Tuning a nanobody against a bacterial kinase

The target is a bacterial kinase: MEAVILVGIQATGKSTFYHHQFGRTHVRINLDMLKTRHREQQFLDTCLVTRQRFVVDNTNPTPAERQRYIQPAQQQGFSITGYYFESKLAAALIRNCDRTPDQRIPDKGIRGTASRLILPTYDEGFDQLFSVRLLPHQQFSVEDWQL

The starting nanobody, numbered sequentially along its chain, is: EVQLVESGGGVVQPGGSLRLSCAASGFRLSEGNMYWYRQAAGIERELIASIRLEGKTRYVKSVKGRFTISRDNSENTMYLQMNSLRAEDTGLYYCAKFKDSNLSFVTVNIGGYLYWGQGTLVTVSS

Here is the predicted structure of the unmutated complex.
């Protein structure tokens, strides 16, 4: 069973990547959609108990925030896969400006997440790590993590 | 062209040992991370072990302490030493290498970004 953790600031393509790569096979755990940490925890626990594959589609900028999902998933014997989305602040701010008003967030939120972002490492408990970049013409570049 | 060939599977009693081999061609094992997967009947392929470029290894909980991944760069071959085998270890064993890929926003299965061998069968039965 696989637990997937997406990592990166807002407007880096995480939700689009989830939809196209995991949307038919993995349950999405997304705090913005679920609204509360209580609901998020209940969905996580249900996935773990039922042996359901899932993707945590949040910004997950720090090791402590990632451990919320990694530690219980490892205890239940899930493999842990991470996707780090290249988080260049200027590019993210431009993409956010181009979002529809209902999807757009204040620039301060993106800047705040960027200031807290710590690159993921294998020592956090990832069994696989990948690097993802948005490319022109609606493409993603996906590379194996070399750090 | 990248090719991976698994070998060393067979029939073994519970508690027994096997050593699997993964012969690589078209690239050097010293150039990147390598993975072992297994597939039991009716189940998807699952990651069980990895060895990173620098030689550091990781194992999923179900095999940790029983399985050891290693590689011999001079023979361009990766190994999986399997000890204390159990019935639940029965399955096809694959070695794999990730290939860097560009994905369109049109759906592409992420599993298609791995080079795979044909697999080697391990049967643990009393």
């Amino acid at each position: 069973m696989e637990a997937v953790i997406l990592v990166g600031i807002q407007a880096t393509g995480k939700s689009t990547f989830y939809h196209h790569q995991f949307g038919r096979t993995h349950v999405r755990i997304n705090l913005d959609m679920l609204k509360t940490r209580h609901r998020e925890q209940q969905f996580l626990d249900t996935c773990l108990v039922t042996r359901q594959r899932f993707v945590v589609d949040n910004t997950n900028p720090t090791p402590a925030e990632r451990q919320r999902y990694i530690q219980p998933a490892q205890q239940q014997g899930f493999s842990i896969t991470g996707y780090y989305f290249e988080s260049k602040l200027a590019a993210a701010l431009i993409r956010n400006c181009d979002r529809t008003p209902d999807q757009r967030i204040p620039d301060k939120g993106i800047r705040g997440t960027a200031s807290r972002l710590i690159l993921p490492t294998y020592d956090e408990g990832f069994d696989q790590l990948f690097s993802v970049r948005l490319l022109p013409h609606q493409q993603f570049s996906v590379e194996d993590w070399q750090l | 062209e990248v090719q991976l060939v698994e070998s060393g599977g067979g029939v073994v009693q519970p508690g027994g040992s096997l050593r699997l081999s993964c012969a690589a061609s078209g690239f050097r094992l010293s150039e990147g991370n390598m993975y072992w997967y297994r597939q039991a009947a009716g189940i998807e392929r699952e990651l069980i072990a990895s060895i990173r470029l620098e030689g550091k290894t990781r194992y999923v909980k179900s095999v940790k302490g029983r399985f050891t991944i290693s590689r011999d760069n001079s023979e361009n071959t990766m190994y999986l030493q399997m000890n204390s085998l159990r019935a639940e270890d029965t399955g096809l064993y694959y070695c794999a290498k990730f290939k860097d890929s560009n994905l369109s926003f049109v759906t592409v299965n992420i599993g298609g970004y791995l080079y795979w061998g044909q697999g080697t069968l391990v049967t643990v039965s009393s």

All structures and binding changes here are computed predictions, not measurements.

Is S101→Q/L103→I positive, negative or null for affinity? In the binder's CDR3 loop, S101 pairs backbones with target V142, while L103 pairs with target F140 and touches Q21 and V142. Positive, the prediction says, and this becomes the running best. Both backbone hydrogen bonds survive, and I103 adds packing against target F17 and F140. Isoleucine may suit that aromatic patch, though Q101 could contribute.

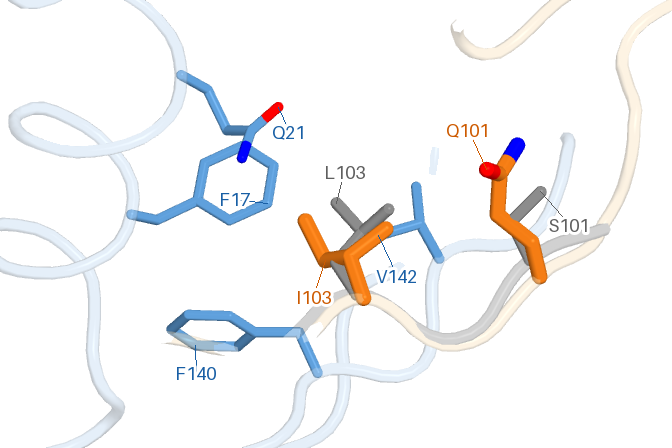
S101→Q/L103→I by target F17, Q21, F140 and V142, with old side chains gray, new ones orange and target residues blue. Each close-up shows one of several predicted models, with close polar atoms joined by dashes; the text counts only contacts that most of the models share.

Would F105→S/V106→I be preferred over the running best? In CDR3, F105 lies against target T16, H20, L134 and Q138 through F140, while V106 grazes Q138. No, the running best is predicted to bind better. Both new residues only brush target H20, and serine probably cannot fill the space the ring leaves.

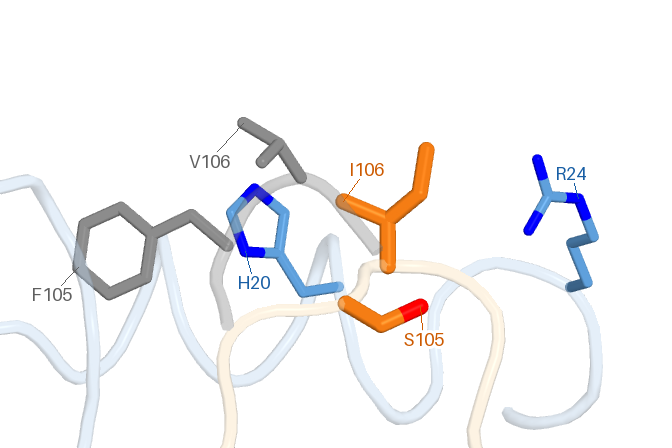
F105→S/V106→I by target H20 and R24, with the earlier binder overlaid on the variant's pose.

Would N102→V/F105→S disrupt binding? CDR3's N102 rests on target L135, near F105's broad footprint. Yes, predicted binding weakens. V102 pairs backbones with target V142, but S105 only skims H20 and Q139. Losing the ring is again the likely cost.

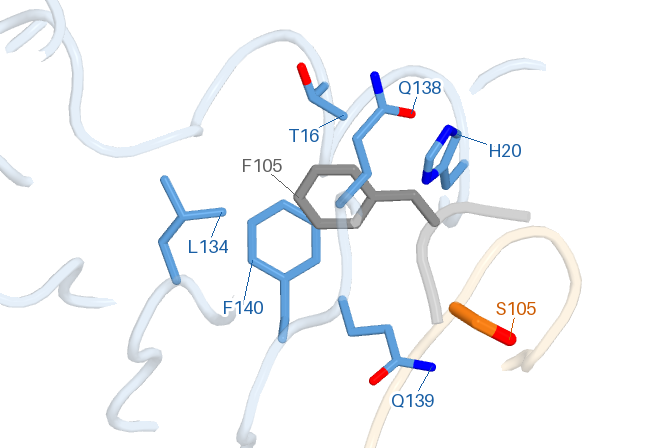
F105→S by target T16, H20, L134 and Q138 through F140.

How does G32→H/R58→K rate: positive, negative or null? CDR1's G32 grazes target Q146, while CDR2's R58 forms a salt bridge with target D127 and hydrogen bonds to the G125 and F126 backbone. Strongly negative in the prediction, with no reliable pose. Lysine may fail to reproduce arginine's bonding, or histidine may not fit where glycine does.

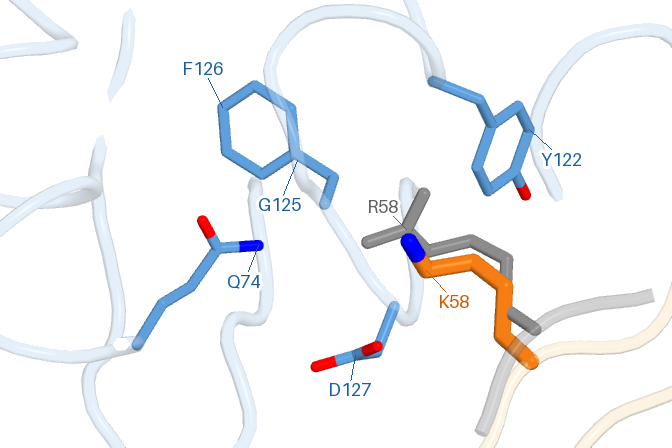
R58→K by target Y122, G125, F126 and D127.

Would G32→L/Y35→H engage the target better than the running best? In CDR1, G32 sits near target Q146, and Y35 touches target Q128 and hydrogen bonds to D144. No, it is predicted to bind far worse, and its placement is uncertain. Added bulk at 32 or shorter reach at 35 could be responsible.

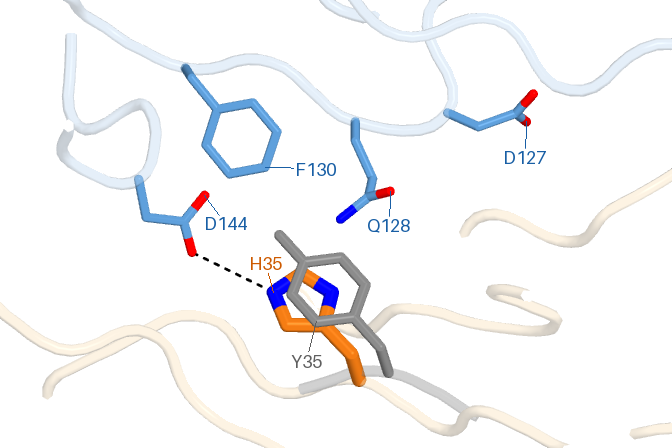
Y35→H by target D127, Q128, F130 and D144.

Would R58→Y/F105→Y disturb binding? Binder R58 holds the target's G125 to D127 loop, and binder F105 covers the patch around target H20 and F140. Yes, predicted binding falls sharply, leaving no trustworthy pose. Either the lost charge or a hydroxyl added to a packed ring might be to blame.

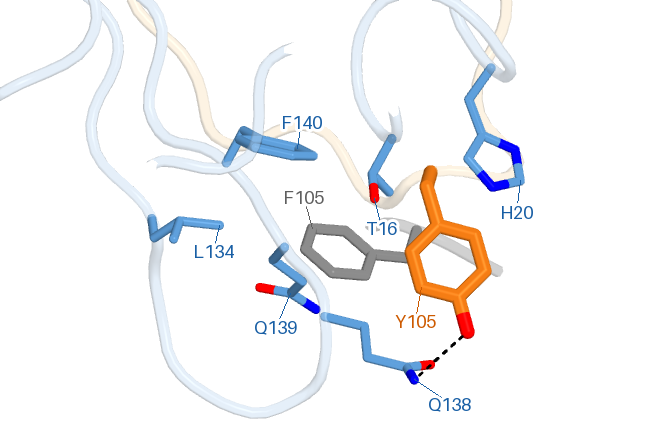
F105→Y by target T16, H20, L134 and Q138 through F140.

Is V106→P/L114→F a gain, a loss or neither? In CDR3, V106 grazes target Q138 and L114 has no consistent contact. A large predicted gain, making this the running best. P106 has no stable contact and F114 only brushes target Q128 and F130, so their contacts explain little. Elsewhere, the backbones of binder N33 and I110 gain hydrogen bonds to target Q146 and Q21. Rigid proline, the larger ring or both may settle the loop's shape.

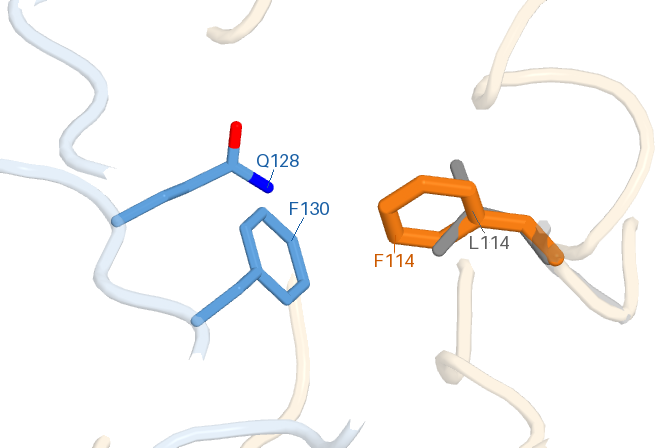
L114→F by target Q128 and F130.

Would N102→V/F105→T be favored over the running best? Binder N102 touches target L135, and F105 now covers target T16, H20, Q138 and F140. No; neither is predicted to bind better, so the running best stays. T105 only grazes target Q21, while V102 reaches L135 and Q139. Valine may compensate, or the proline-bearing loop may depend less on the ring.

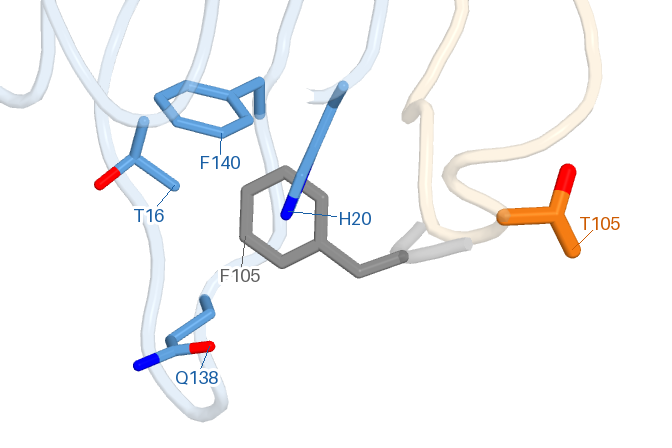
F105→T by target T16, H20, Q138 and F140.

Would F98→M/N109→S impair binding? In CDR3, F98 lies across target F130 and V142 through D144, while N109 brushes Q21. Yes, modelled binding is much weaker. Both replacements keep the same partners, leaving the cause unclear, though binder N33 and S50 lose hydrogen bonds to target Q146 and D127. Flexible methionine may brace the interface less well than a flat ring.

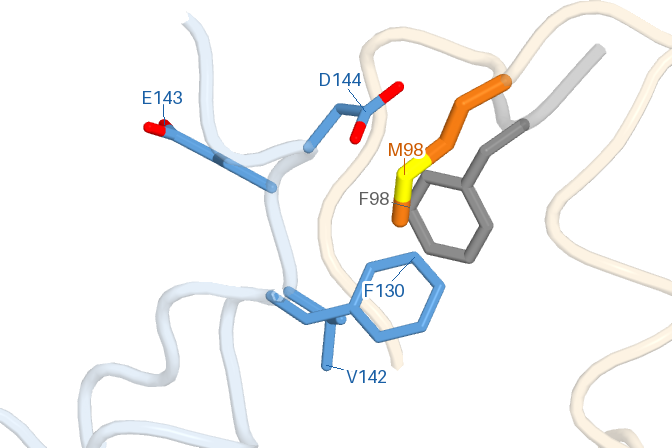
F98→M by target F130, V142, E143 and D144.

Is R52→L/N102→V positive, negative or null? CDR2's R52 leans on target Y122, and CDR3's N102 on target L135. Positive for predicted affinity, and both substitutions carry forward. L52 keeps the Y122 contact, V102 spans target L135, Q139 and S141, and binder K56 gains a salt bridge to target D123. Valine favors extended backbones and plausibly suits this target strand, although leucine may share the credit.

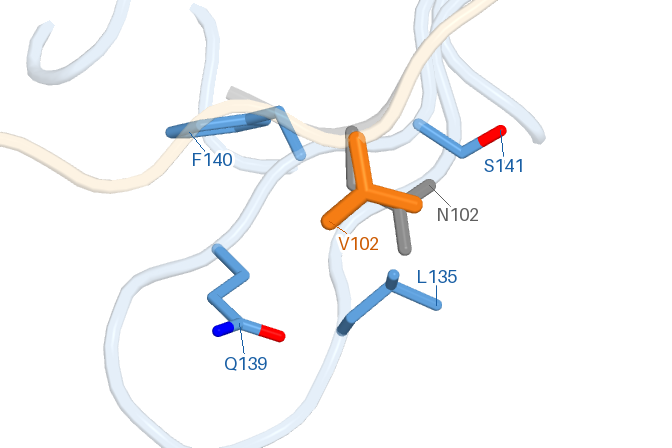
N102→V by target L135, Q139, F140 and S141.

Would R58→L/S104→L be preferred for engaging the target? Binder R58 grips the loop around target D127, and CDR3's S104 hydrogen bonds to target Q139. No, the running best is expected to bind far better. The pose shifts and neither leucine finds a lasting partner, perhaps because polar anchors on separate loops vanish together.

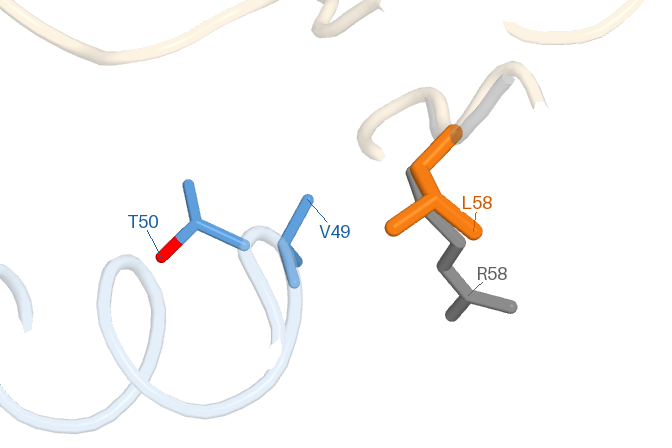
R58→L by target V49 and T50, with the earlier binder overlaid on the variant's pose.

Would R58→L/I103→T disrupt binding? Binder R58 bridges to target D127, while I103 nestles against target F140 and V142. Yes, severely in the prediction, and no dependable pose emerges. Threonine puts a hydroxyl into a hydrophobic contact, which may compound the loss of the salt bridge.

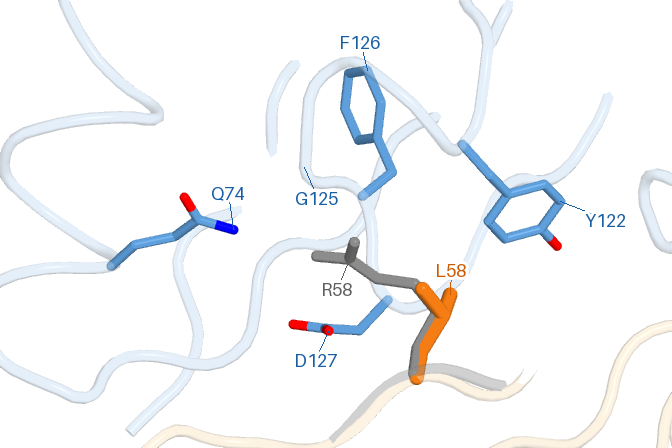
R58→L by target Y122 and G125 through D127, with the variant overlaid on the earlier pose.

Does R58→L/Q101→K raise affinity, lower it or leave it alone? Binder R58 again starts on the target's D127 loop, and Q101 pairs backbones with target V142. Predicted affinity is about the same, so neither substitution is kept. L58 settles against target Y122 and D127, while K101 skims S141 and V142. Arginine is therefore replaceable here, suggesting that the substitutions at 103 and 104 mattered in the preceding variants.

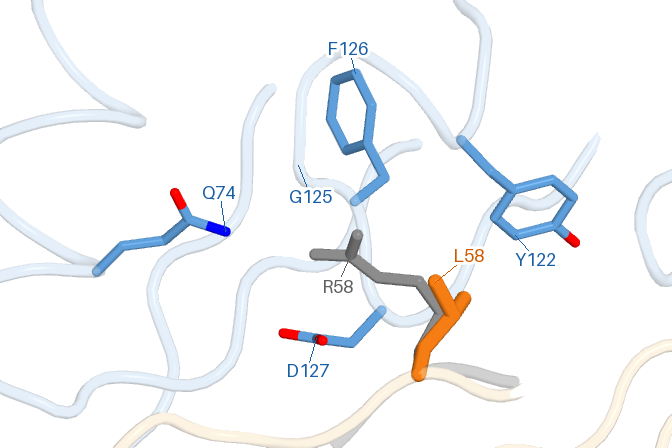
R58→L by target Y122, G125, F126 and D127.

Would Y35→H/S104→T outdo the running best? Binder Y35 contacts target Q128 and D144, and S104 hydrogen bonds to target Q139. No, its predicted binding is far weaker. H35 keeps the hydrogen bond to target D144 but loses tyrosine's packing, and T104 touches target Q139 without bonding to it. Either loss could matter, though both variants with H35 fare badly.

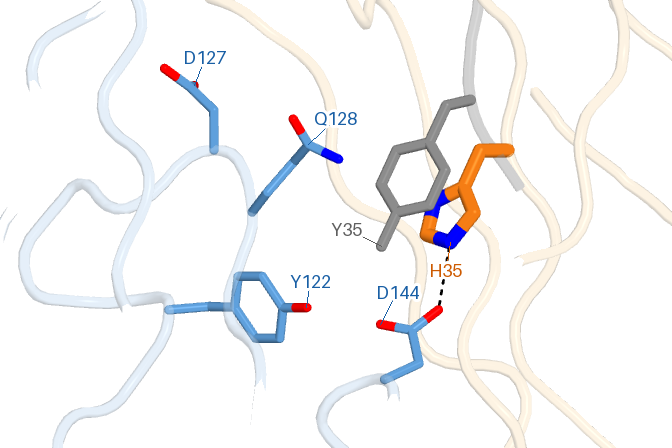
Y35→H by target Y122, D127, Q128 and D144.

Is E54→D/Y59→L positive, negative or null for affinity? These CDR2 residues lightly touch target L147 and D127, respectively. Null, by prediction, and the running best stands. D54 has no regular partner and L59 still brushes target D127, so both positions seem peripheral.

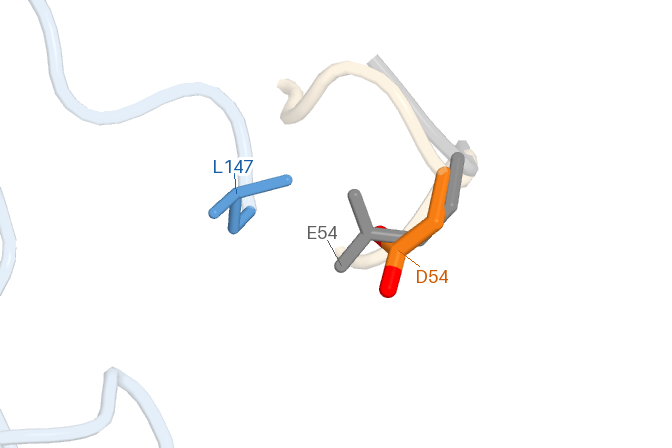
E54→D by target L147.

Would R58→Y/V108→P be favored over the running best? Binder R58 pairs its charge with target D127, and CDR3's V108 grazes target H20 and Q21. No, the running best is modelled to bind better. Y58 rests on target Y122 and hydrogen bonds to D123, while P108 skims Q21. These contacts may not repay the lost grip on the target loop, or proline may strain CDR3.

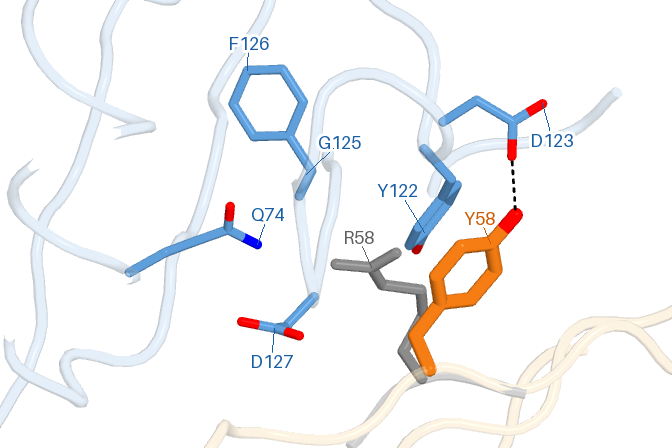
R58→Y by target Y122, D123 and G125 through D127.

Would L52→M/V102→T disturb binding? Binder L52 touches target Y122, and V102 spans target L135, Q139 and S141. Yes, predicted binding drops steeply. M52 still meets target Y122, but T102 keeps only Q139. Threonine resembles valine in shape, so its polarity beside target L135 is a plausible cause, though methionine may contribute.

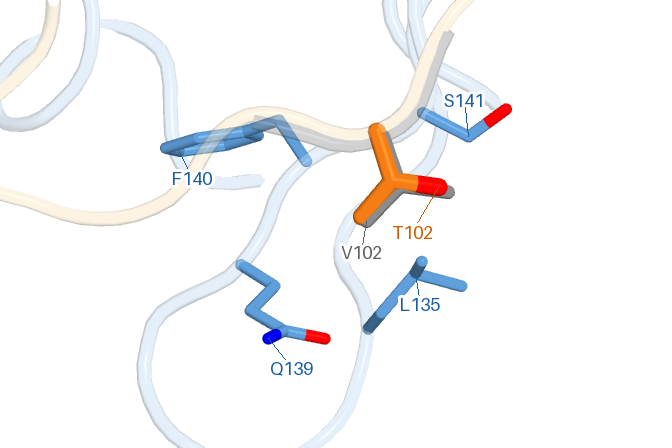
V102→T by target L135, Q139, F140 and S141.

The best design overall carries R52→L/S101→Q/N102→V/L103→I/V106→P/L114→F and is predicted to bind far better than the start: EVQLVESGGGVVQPGGSLRLSCAASGFRLSEGNMYWYRQAAGIERELIASILLEGKTRYVKSVKGRFTISRDNSENTMYLQMNSLRAEDTGLYYCAKFKDQVISFPTVNIGGYFYWGQGTLVTVSS

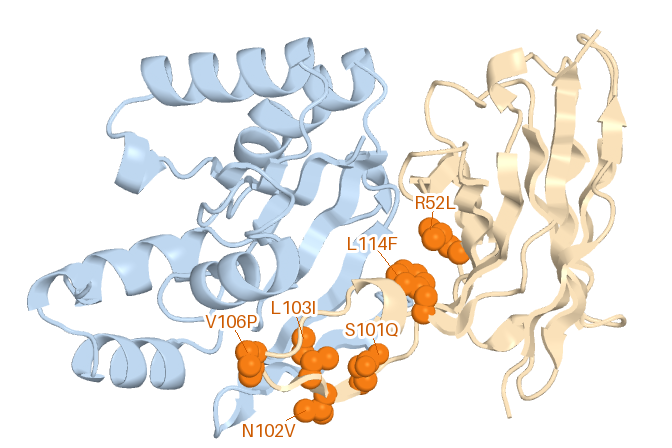
The final complex, with the target pale blue, the binder pale orange and substituted side chains as orange spheres.

The predictions favor a binder whose CDR3 pairs backbones with the target strand at F140 and V142 and covers it with hydrophobic side chains: aromatic F98 and branched V102 and I103. Next to these, small polar S104 bonds to target Q139, and F105 lies against the target helix around H20. Binder P106 and F114 are favored as a pair despite little direct contact.

Outside CDR3, the predictions favor tyrosine at binder position 35 against target Q128 and D144, leucine at 52 against Y122, and positive side chains at 56 and 58 facing the acidic D123 and D127. Binder R58 and F105 can each be replaced in one combination, but without predicted gain. The things to avoid, all inferred from paired substitutions, are bulk at binder position 32, histidine at 35, methionine at 98, threonine at 102 or 103, larger side chains at 104 and serine at 105.